The binder covers a patch of its target, Immunity protein 8 of a polymorphic toxin system, made mostly of loops and bordered by short stretches of strand and helix. Acidic side chains lie there alongside exposed hydrophobic ones.

Target sequence: MKVYKGDRTIDGVVVTVNDEPLPQRLDVKALSDDGFEWSFEGPASAQLSLAILVDHLGDEEKALRLYEPFMEEVVANFSNEWVLTSDDIDEAIDALSEGTS

Starting minibinder, 87 residues: MEEISLEELRRLLSDVMRRRYGDVDVTEEDIERFLRRYGFGRDVLPVVDGDRVTIYSLEEGGEEYPYRSNISLDDLSLIVRRLIRER

Predicted complex (target, then binder):
């Protein structure tokens, strides 16, 4: 089980997976050149959404299909501090599939 | 849930800012800088529900990356506080 955490502080943002920095994965798709953000729909939030899904799913093609709705339903609602587990992400993905499949 | 003006948003943020950071007031310029920095257009609609704010951007009409936010006033005050530091 993985635990993803974000922390927005006065000096910047930090995003980790199991206490290690979460890679941005610009190699998969370069959505933002300003790093990660959340609480807003936008390029930096989309980049965070993609990075989380690529790391969690291990499937870049599936992550590319899901990151926009994942941003809209999950990442855009994050607080300054947030925690997502692998189980939380699975539940979110299931909810997205029920709405659209 | 209540649609508010940008001036009302500024006042709400100033109140939170004073509580968290002391005598720090949010100016109209600070709000304009925030909106520009986070990609909001010139026409926005702040909507308050309890302690949360949603800011819709109206200029793009929901194009490829419509700007929506869903953030508490407390969390938003941190973002604005960072911008004030940059003055």
């Amino acid at each position: 089980m993985k635990v993803y955490k974000g922390d927005r502080t006065i000096d910047g943002v930090v995003v980790t997976v199991n206490d290690e920095p979460l890679p941005q994965r610009l190699d998969v798709k370069a959505l933002s050149d300003d790093g990660f953000e959340w609480s807003f729909e936008g390029p930096a939030s989309a980049q965070l959404s993609l990075a989380i899904l690529v790391d969690h799913l291990g499937d870049e093609e599936k992550a590319l299909r899901l990151y926009e709705p994942f941003m809209e339903e999950v990442v855009a609602n994050f607080s300054n501090e947030w925690v997502l587990t692998s189980d939380d992400i699975d539940e979110a993905i299931d909810a997205l599939s029920e709405g659209t499949s | 849930m209540e649609e508010i003006s940008l001036e009302e948003l500024r006042r709400l943020l100033s109140d939170v800012m004073r509580r968290r950071y002391g005598d720090v007031d949010v100016t109209e310029e600070d709000i304009e800088r925030f909106l520009r920095r986070y990609g909001f257009g010139r026409d926005v609609l702040p909507v308050v529900d309890g302690d949360r704010v949603t800011i819709y951007s109206l200029e793009e009409g929901g194009e490829e990356y419509p700007y929506r936010s869903n953030i508490s006033l407390d969390d938003l005050s941190l973002i604005v506080r960072r911008l004030i530091r940059e003055r």

The structures and binding effects described here may be plausible, but all are predicted and none measured. Every substitution is in the binder, and each mutant is built on the running best and compared with it. The starting design holds that place until a mutant outperforms it.

## Position 75

What does threonine in place of Asp75 do? Predicted binding stays about the same. The aspartate, in the binder's third helix, hydrogen-bonds to target Asn80, whereas threonine only brushes it. Salt bridges to target Asp34 and Glu37 appear elsewhere and may offset the loss.

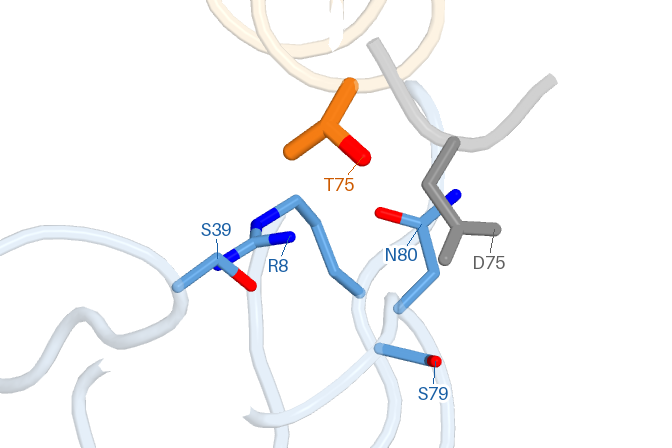
Threonine (orange) in place of Asp75 (gray), with target Arg8, Ser39, Ser79 and Asn80 (blue). Throughout, dashed lines are the polar contacts of just the one model drawn; some don't hold up in repeat predictions, and the text doesn't count them.

## Position 68

How does valine in place of Arg68 fare? It performs comparably in silico. This loop position gives up a salt bridge and backbone hydrogen bonding with target Glu41, and rests against target Phe40 instead. Hydrophobic contact seems a fair exchange.

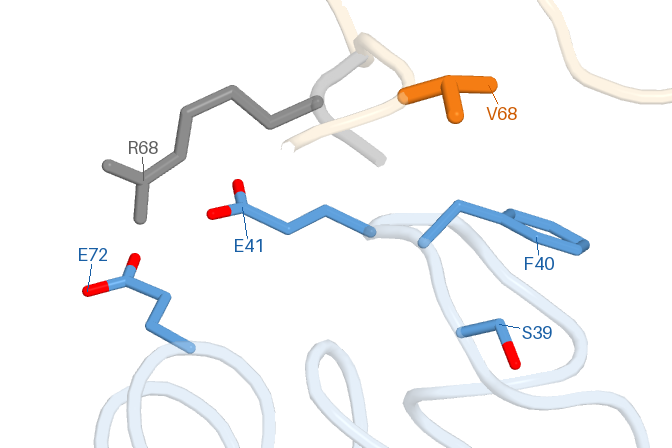
Valine in place of Arg68, with target Phe40 and Glu41.

## Positions 43 and 81

What about arginine in place of Asp43, with phenylalanine in place of Arg81? Predicted binding hardly moves. Strand position 43 has no lasting contact with the target either way, and the ring at helix position 81 leans on target Ile10, as the arginine did.

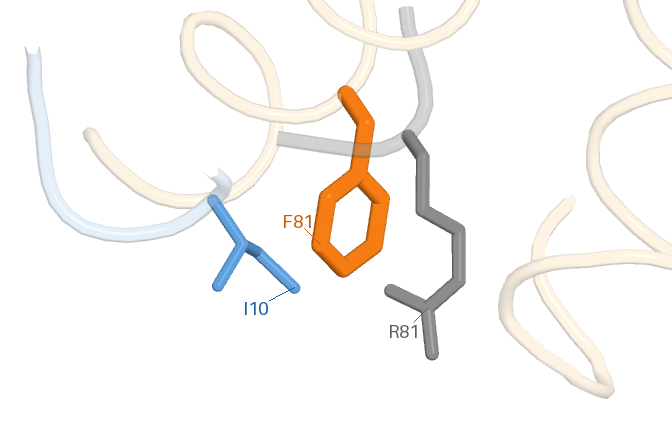
Phenylalanine in place of Arg81, with target Ile10.

## Positions 69 and 81

Does alanine in place of Ser69, with phenylalanine in place of Arg81, make a difference? Little, in silico. The small loop residue still sits against target Phe40, and position 81 against target Ile10.

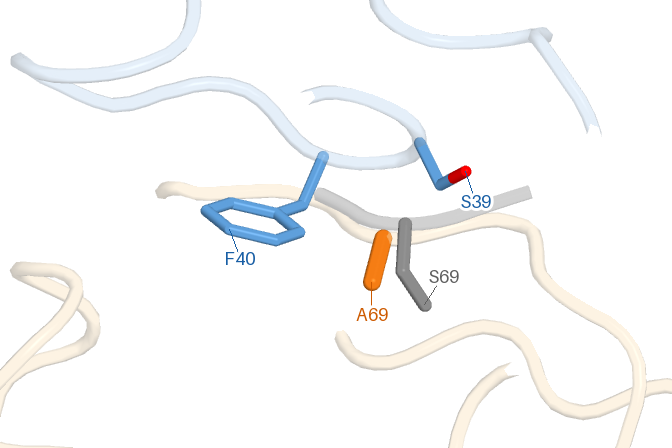
Alanine in place of Ser69, with target Ser39 and Phe40.

## Positions 65 and 82

What follows from lysine in place of both Tyr65 and Arg82? Predicted binding is essentially unchanged. Loop residue Lys65 only grazes target Glu68. In the third helix, Lys82 keeps the arginine's contact with target Ile10 but not with target Gly12.

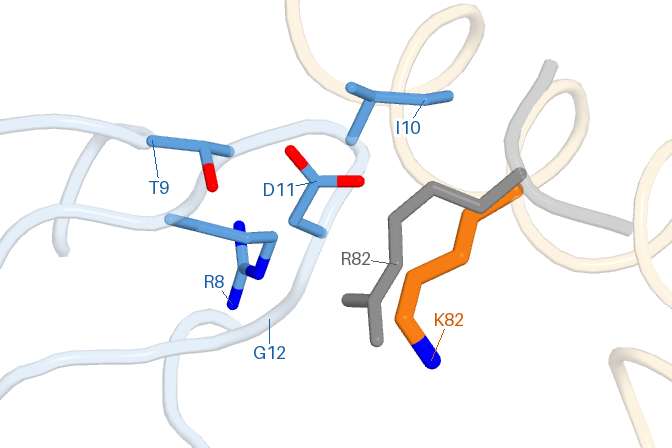
Lysine in place of Arg82, with target Ile10 and Gly12.

## Lysine at 68

How does lysine in place of Arg68 compare? The mutant is level with the running best in silico. Backbone hydrogen bonding to target Glu41 survives, but the salt bridge goes. As with valine, binder Arg82 gains a bridge to target Glu37, which may compensate.

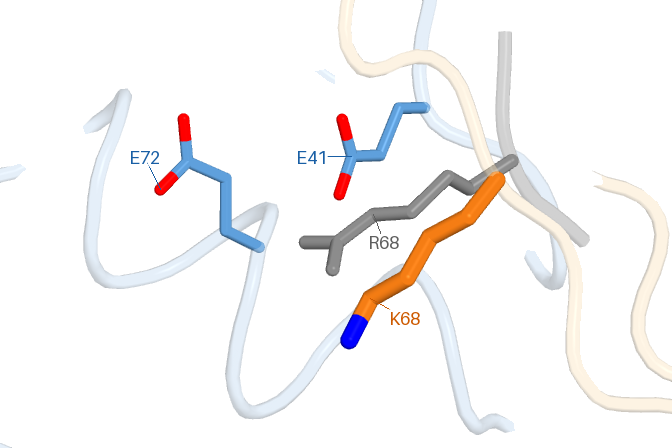
Lysine in place of Arg68, with target Glu41 and Glu72.

## Positions 66 and 69

What happens with tyrosine in place of Pro66 and threonine in place of Ser69? Predicted binding is much as before. Tyr66 makes no steady contact, while Thr69 adds a hydrogen bond to the backbone of target Ser39. Binder Phe34 and Phe40 lose contact with the target's own Phe40, perhaps cancelling that gain.

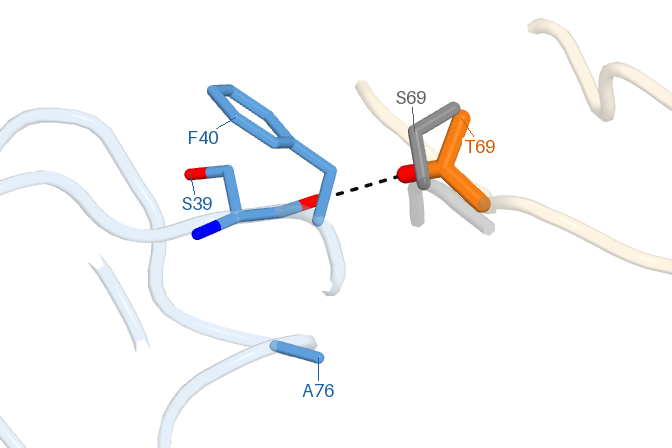
Threonine in place of Ser69, with target Ser39 and Phe40.

## Positions 66 and 75

What do phenylalanine in place of Pro66 and glycine in place of Asp75 bring? The mutant outperforms the starting design in silico and becomes the running best, carrying both substitutions forward.

Phe66 has no steady target partner, and Gly75 gives up the aspartate's hydrogen bonds to target Asn80. Elsewhere, binder Tyr21 reaches target Ile10, and binder Arg37 forms a salt bridge with target Asp34. Removing a side chain may let the helix settle differently, but neither substitution can be credited alone.

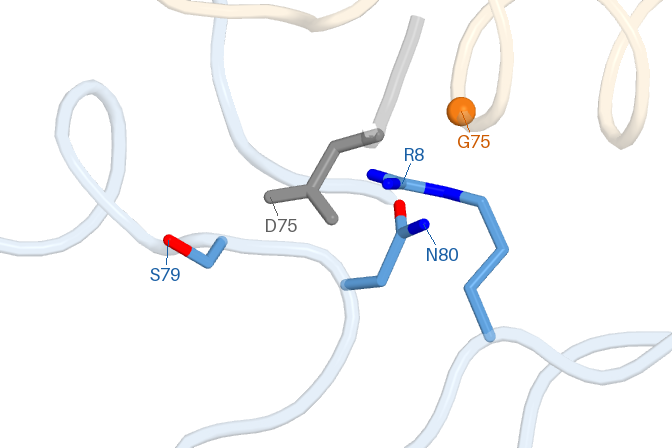
Glycine in place of Asp75, with target Arg8, Ser79 and Asn80.

## Position 78

Does valine in place of Leu78 matter? Not appreciably for predicted binding. The shorter hydrophobic side chain, in the third helix, still meets target Arg8 and Ile10 and also touches target Thr9.

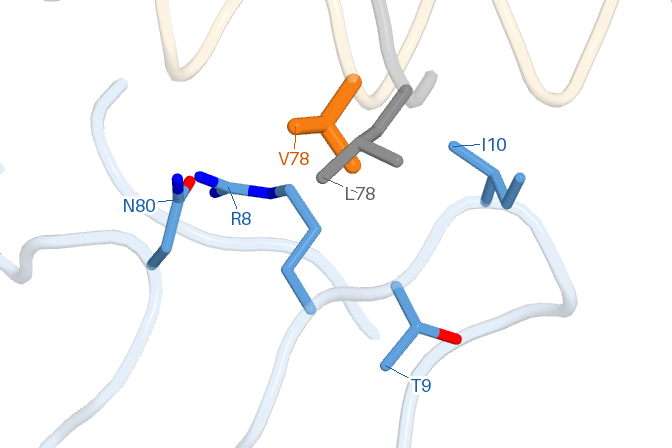
Valine in place of Leu78, with target Arg8, Thr9 and Ile10.

## Positions 67 and 71

What comes of leucine in place of Tyr67 and glutamine in place of Ile71? Predicted binding is far weaker, and the binder can no longer be placed reliably. Of these loop residues, Tyr67 only skims target Glu41, while Ile71 lies against target Ser39. A polar amide may suit that close contact poorly, though this pair cannot separate the causes.

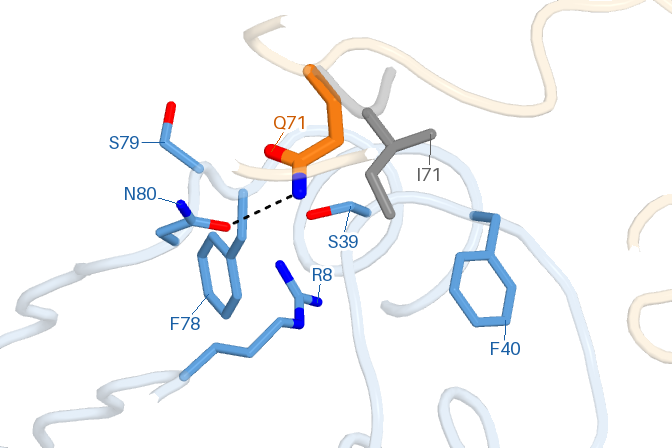
Glutamine in place of Ile71, with target Ser39 and Phe40.

## Positions 38 and 81

How do tryptophan in place of Tyr38 and tyrosine in place of Arg81 fare? Together they underperform in silico. In the second helix, tryptophan keeps the tyrosine's contacts with target Glu37 and Phe40 but misses target Ala44. Tyr81 stays on target Ile10, while binder Asp74 loses its hydrogen bond to target Asn80. Either substitution could be responsible.

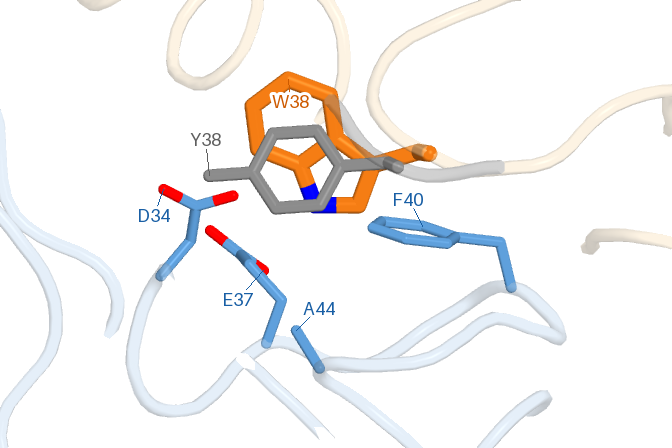
Tryptophan in place of Tyr38, with target Glu37, Phe40 and Ala44.

## Position 67

What does leucine in place of Tyr67 do alone? Predicted binding holds steady, and leucine touches target Glu41 as lightly as tyrosine did. This points to Gln71 as the likely cause of the earlier pair's large loss.

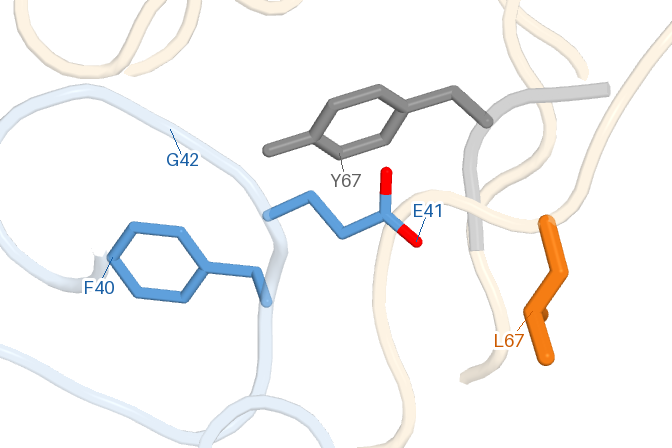
Leucine in place of Tyr67, with target Phe40, Glu41 and Gly42.

## Positions 39 and 71

What about tyrosine in place of Gly39 and arginine in place of Ile71? The mutant underperforms by a wide margin in silico, with no dependable bound arrangement. A bulky ring could strain the loop where Gly39 grazes target Pro43, or a long, charged side chain could fit badly beside target Ser39.

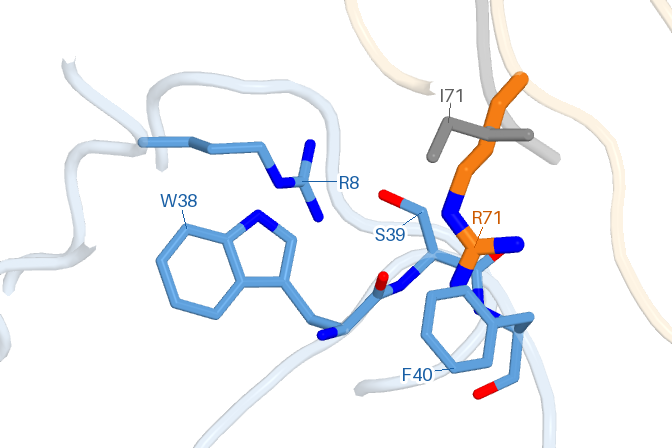
Arginine in place of Ile71, laid onto the earlier design's pose, with target Trp38, Ser39 and Phe40.

## Glutamine at 67

How does glutamine in place of Tyr67 compare? Predicted binding is far stronger, and this mutant becomes the running best.

Glutamine itself only brushes target Glu41, so its own contacts do not explain the gain. Nearby, binder Arg68 now presses against Glu41, and binder Asn70 regains a hydrogen bond to target Asn77. Since leucine made no difference, a polar side chain here may help the loop seat itself.

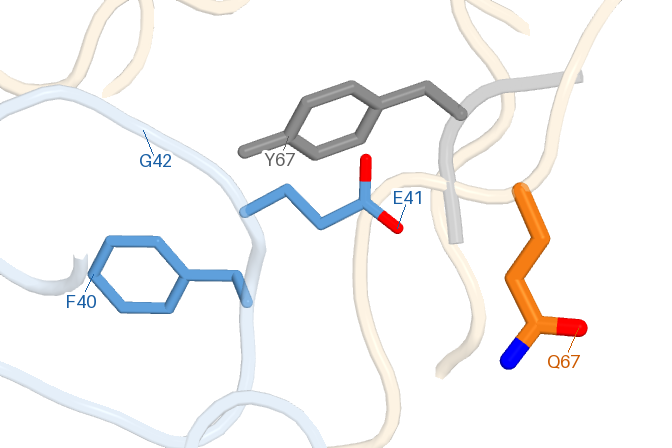
Glutamine in place of Tyr67, with target Phe40, Glu41 and Gly42.

## Positions 71 and 82

What follows from glutamate in place of Ile71 and lysine in place of Arg82? Predicted binding weakens sharply, leaving the binder's placement uncertain. Glutamate replaces the hydrophobic contact at target Ser39 with a negative charge near an already acidic surface. Lys82 was tolerated in an earlier pair, which casts suspicion on position 71, although the arginine being replaced now bridges to target Glu37.

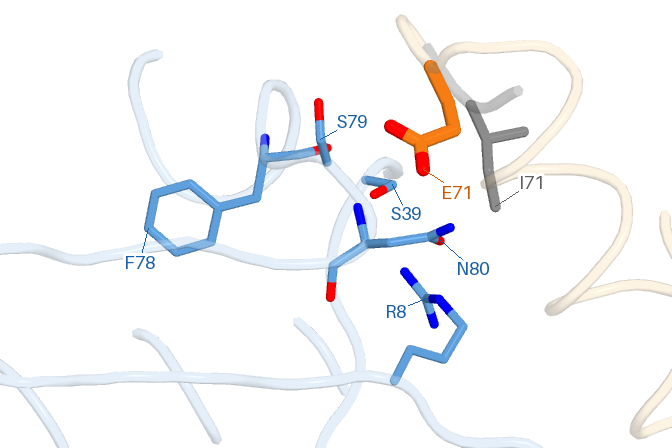
Glutamate in place of Ile71, with target Arg8, Ser39 and Phe78.

## Lysine at 66, alanine at 69

What do lysine in place of Phe66 and alanine in place of Ser69 do? The pair underperforms in silico. Lys66 gains salt bridges to target Glu41 and Glu72, and Ala69 stays against target Phe40, so the contacts do not explain the decline. Exposed charge pairs often yield little, because both partners must shed water.

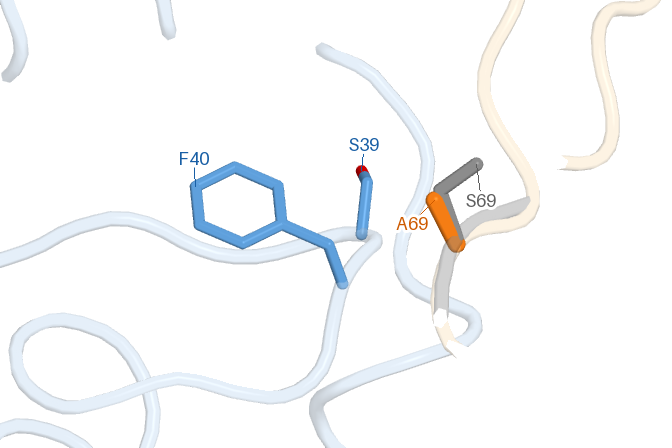
Alanine in place of Ser69, with target Ser39 and Phe40.

## Threonine at 75

What happens with threonine in place of Gly75? Predicted binding is much weaker. Threonine presses on target Asn80, which glycine scarcely touched, and binder Asn70 loses its hydrogen bonds to target Ser39 and Asn77. The added bulk may push the neighbouring loop out of position. Threonine matched aspartate in the starting design, consistent with neither leaving the room that glycine does.

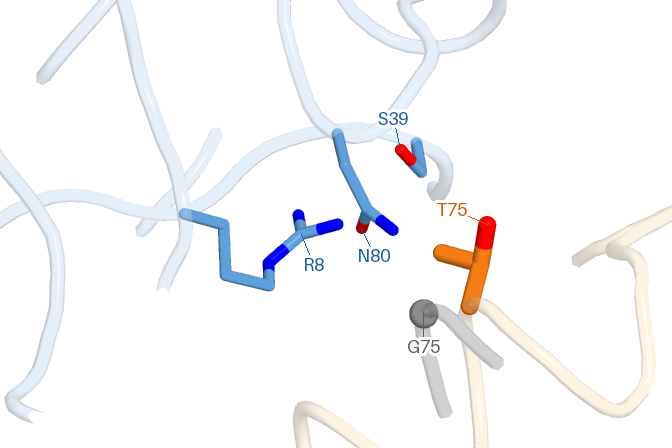
Threonine in place of Gly75, with target Arg8, Ser39 and Asn80.

## Position 81

How does phenylalanine in place of Arg81 fare alone? It underperforms the running best in silico. Contact with target Ile10 persists, but binder Asp74 loses its hydrogen bond to target Asn80, as it did in the mutant with Tyr81. The ring passed unnoticed in pairs on the starting design, so its cost may depend on how the helix now sits.

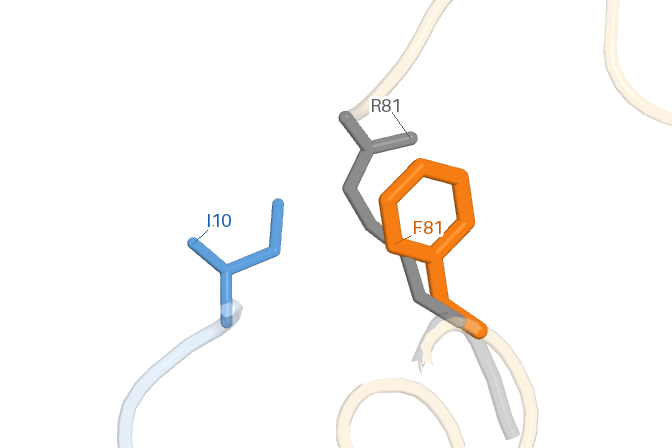
Phenylalanine in place of Arg81, with target Ile10.

## What this target wants

The overall best carries phenylalanine in place of Pro66, glutamine in place of Tyr67 and glycine in place of Asp75. Its predicted binding is far stronger than the starting design's, and its interface is modelled with confidence.

Final sequence: MEEISLEELRRLLSDVMRRRYGDVDVTEEDIERFLRRYGFGRDVLPVVDGDRVTIYSLEEGGEEYFQRSNISLDGLSLIVRRLIRER

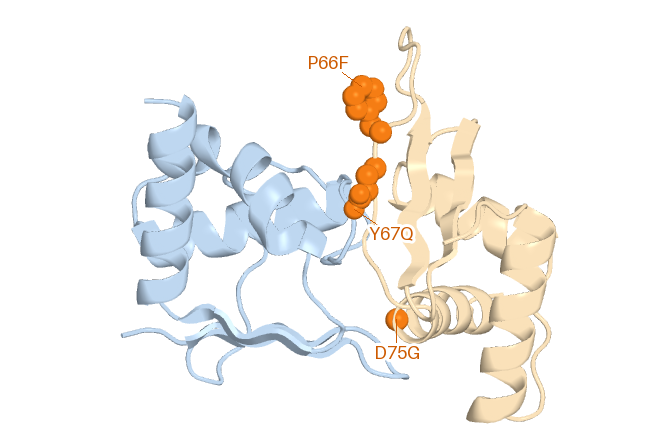
The final complex, with the target pale blue, the binder pale orange and the side chains that differ from the start as orange spheres.

The predictions favor a binder loop that follows target Ser39 to Glu41, held by backbone hydrogen bonds from binder Arg68 and Asn70, with Asn70 also reaching target Asn77. Within that loop they favor polar glutamine at 67 and hydrophobic isoleucine at 71. In the third helix they favor glycine at 75, an aliphatic side chain at 78 and arginine at 81.

Target Phe40 is covered by binder Tyr38, Phe40, Ser69 and Ile79, and target Ile10 by binder Tyr21, Leu78 and Arg81. Binder Arg37, Arg82 and Arg85 pair with target Asp34, Glu37 and Asp11, respectively, although most of these contacts were never tested individually.

The predictions argue against polar or charged residues at 71 (seen only in paired substitutions) and, in the improved design, against threonine at 75 or an aromatic ring at 81. Extra salt bridges alone do not ensure stronger predicted binding.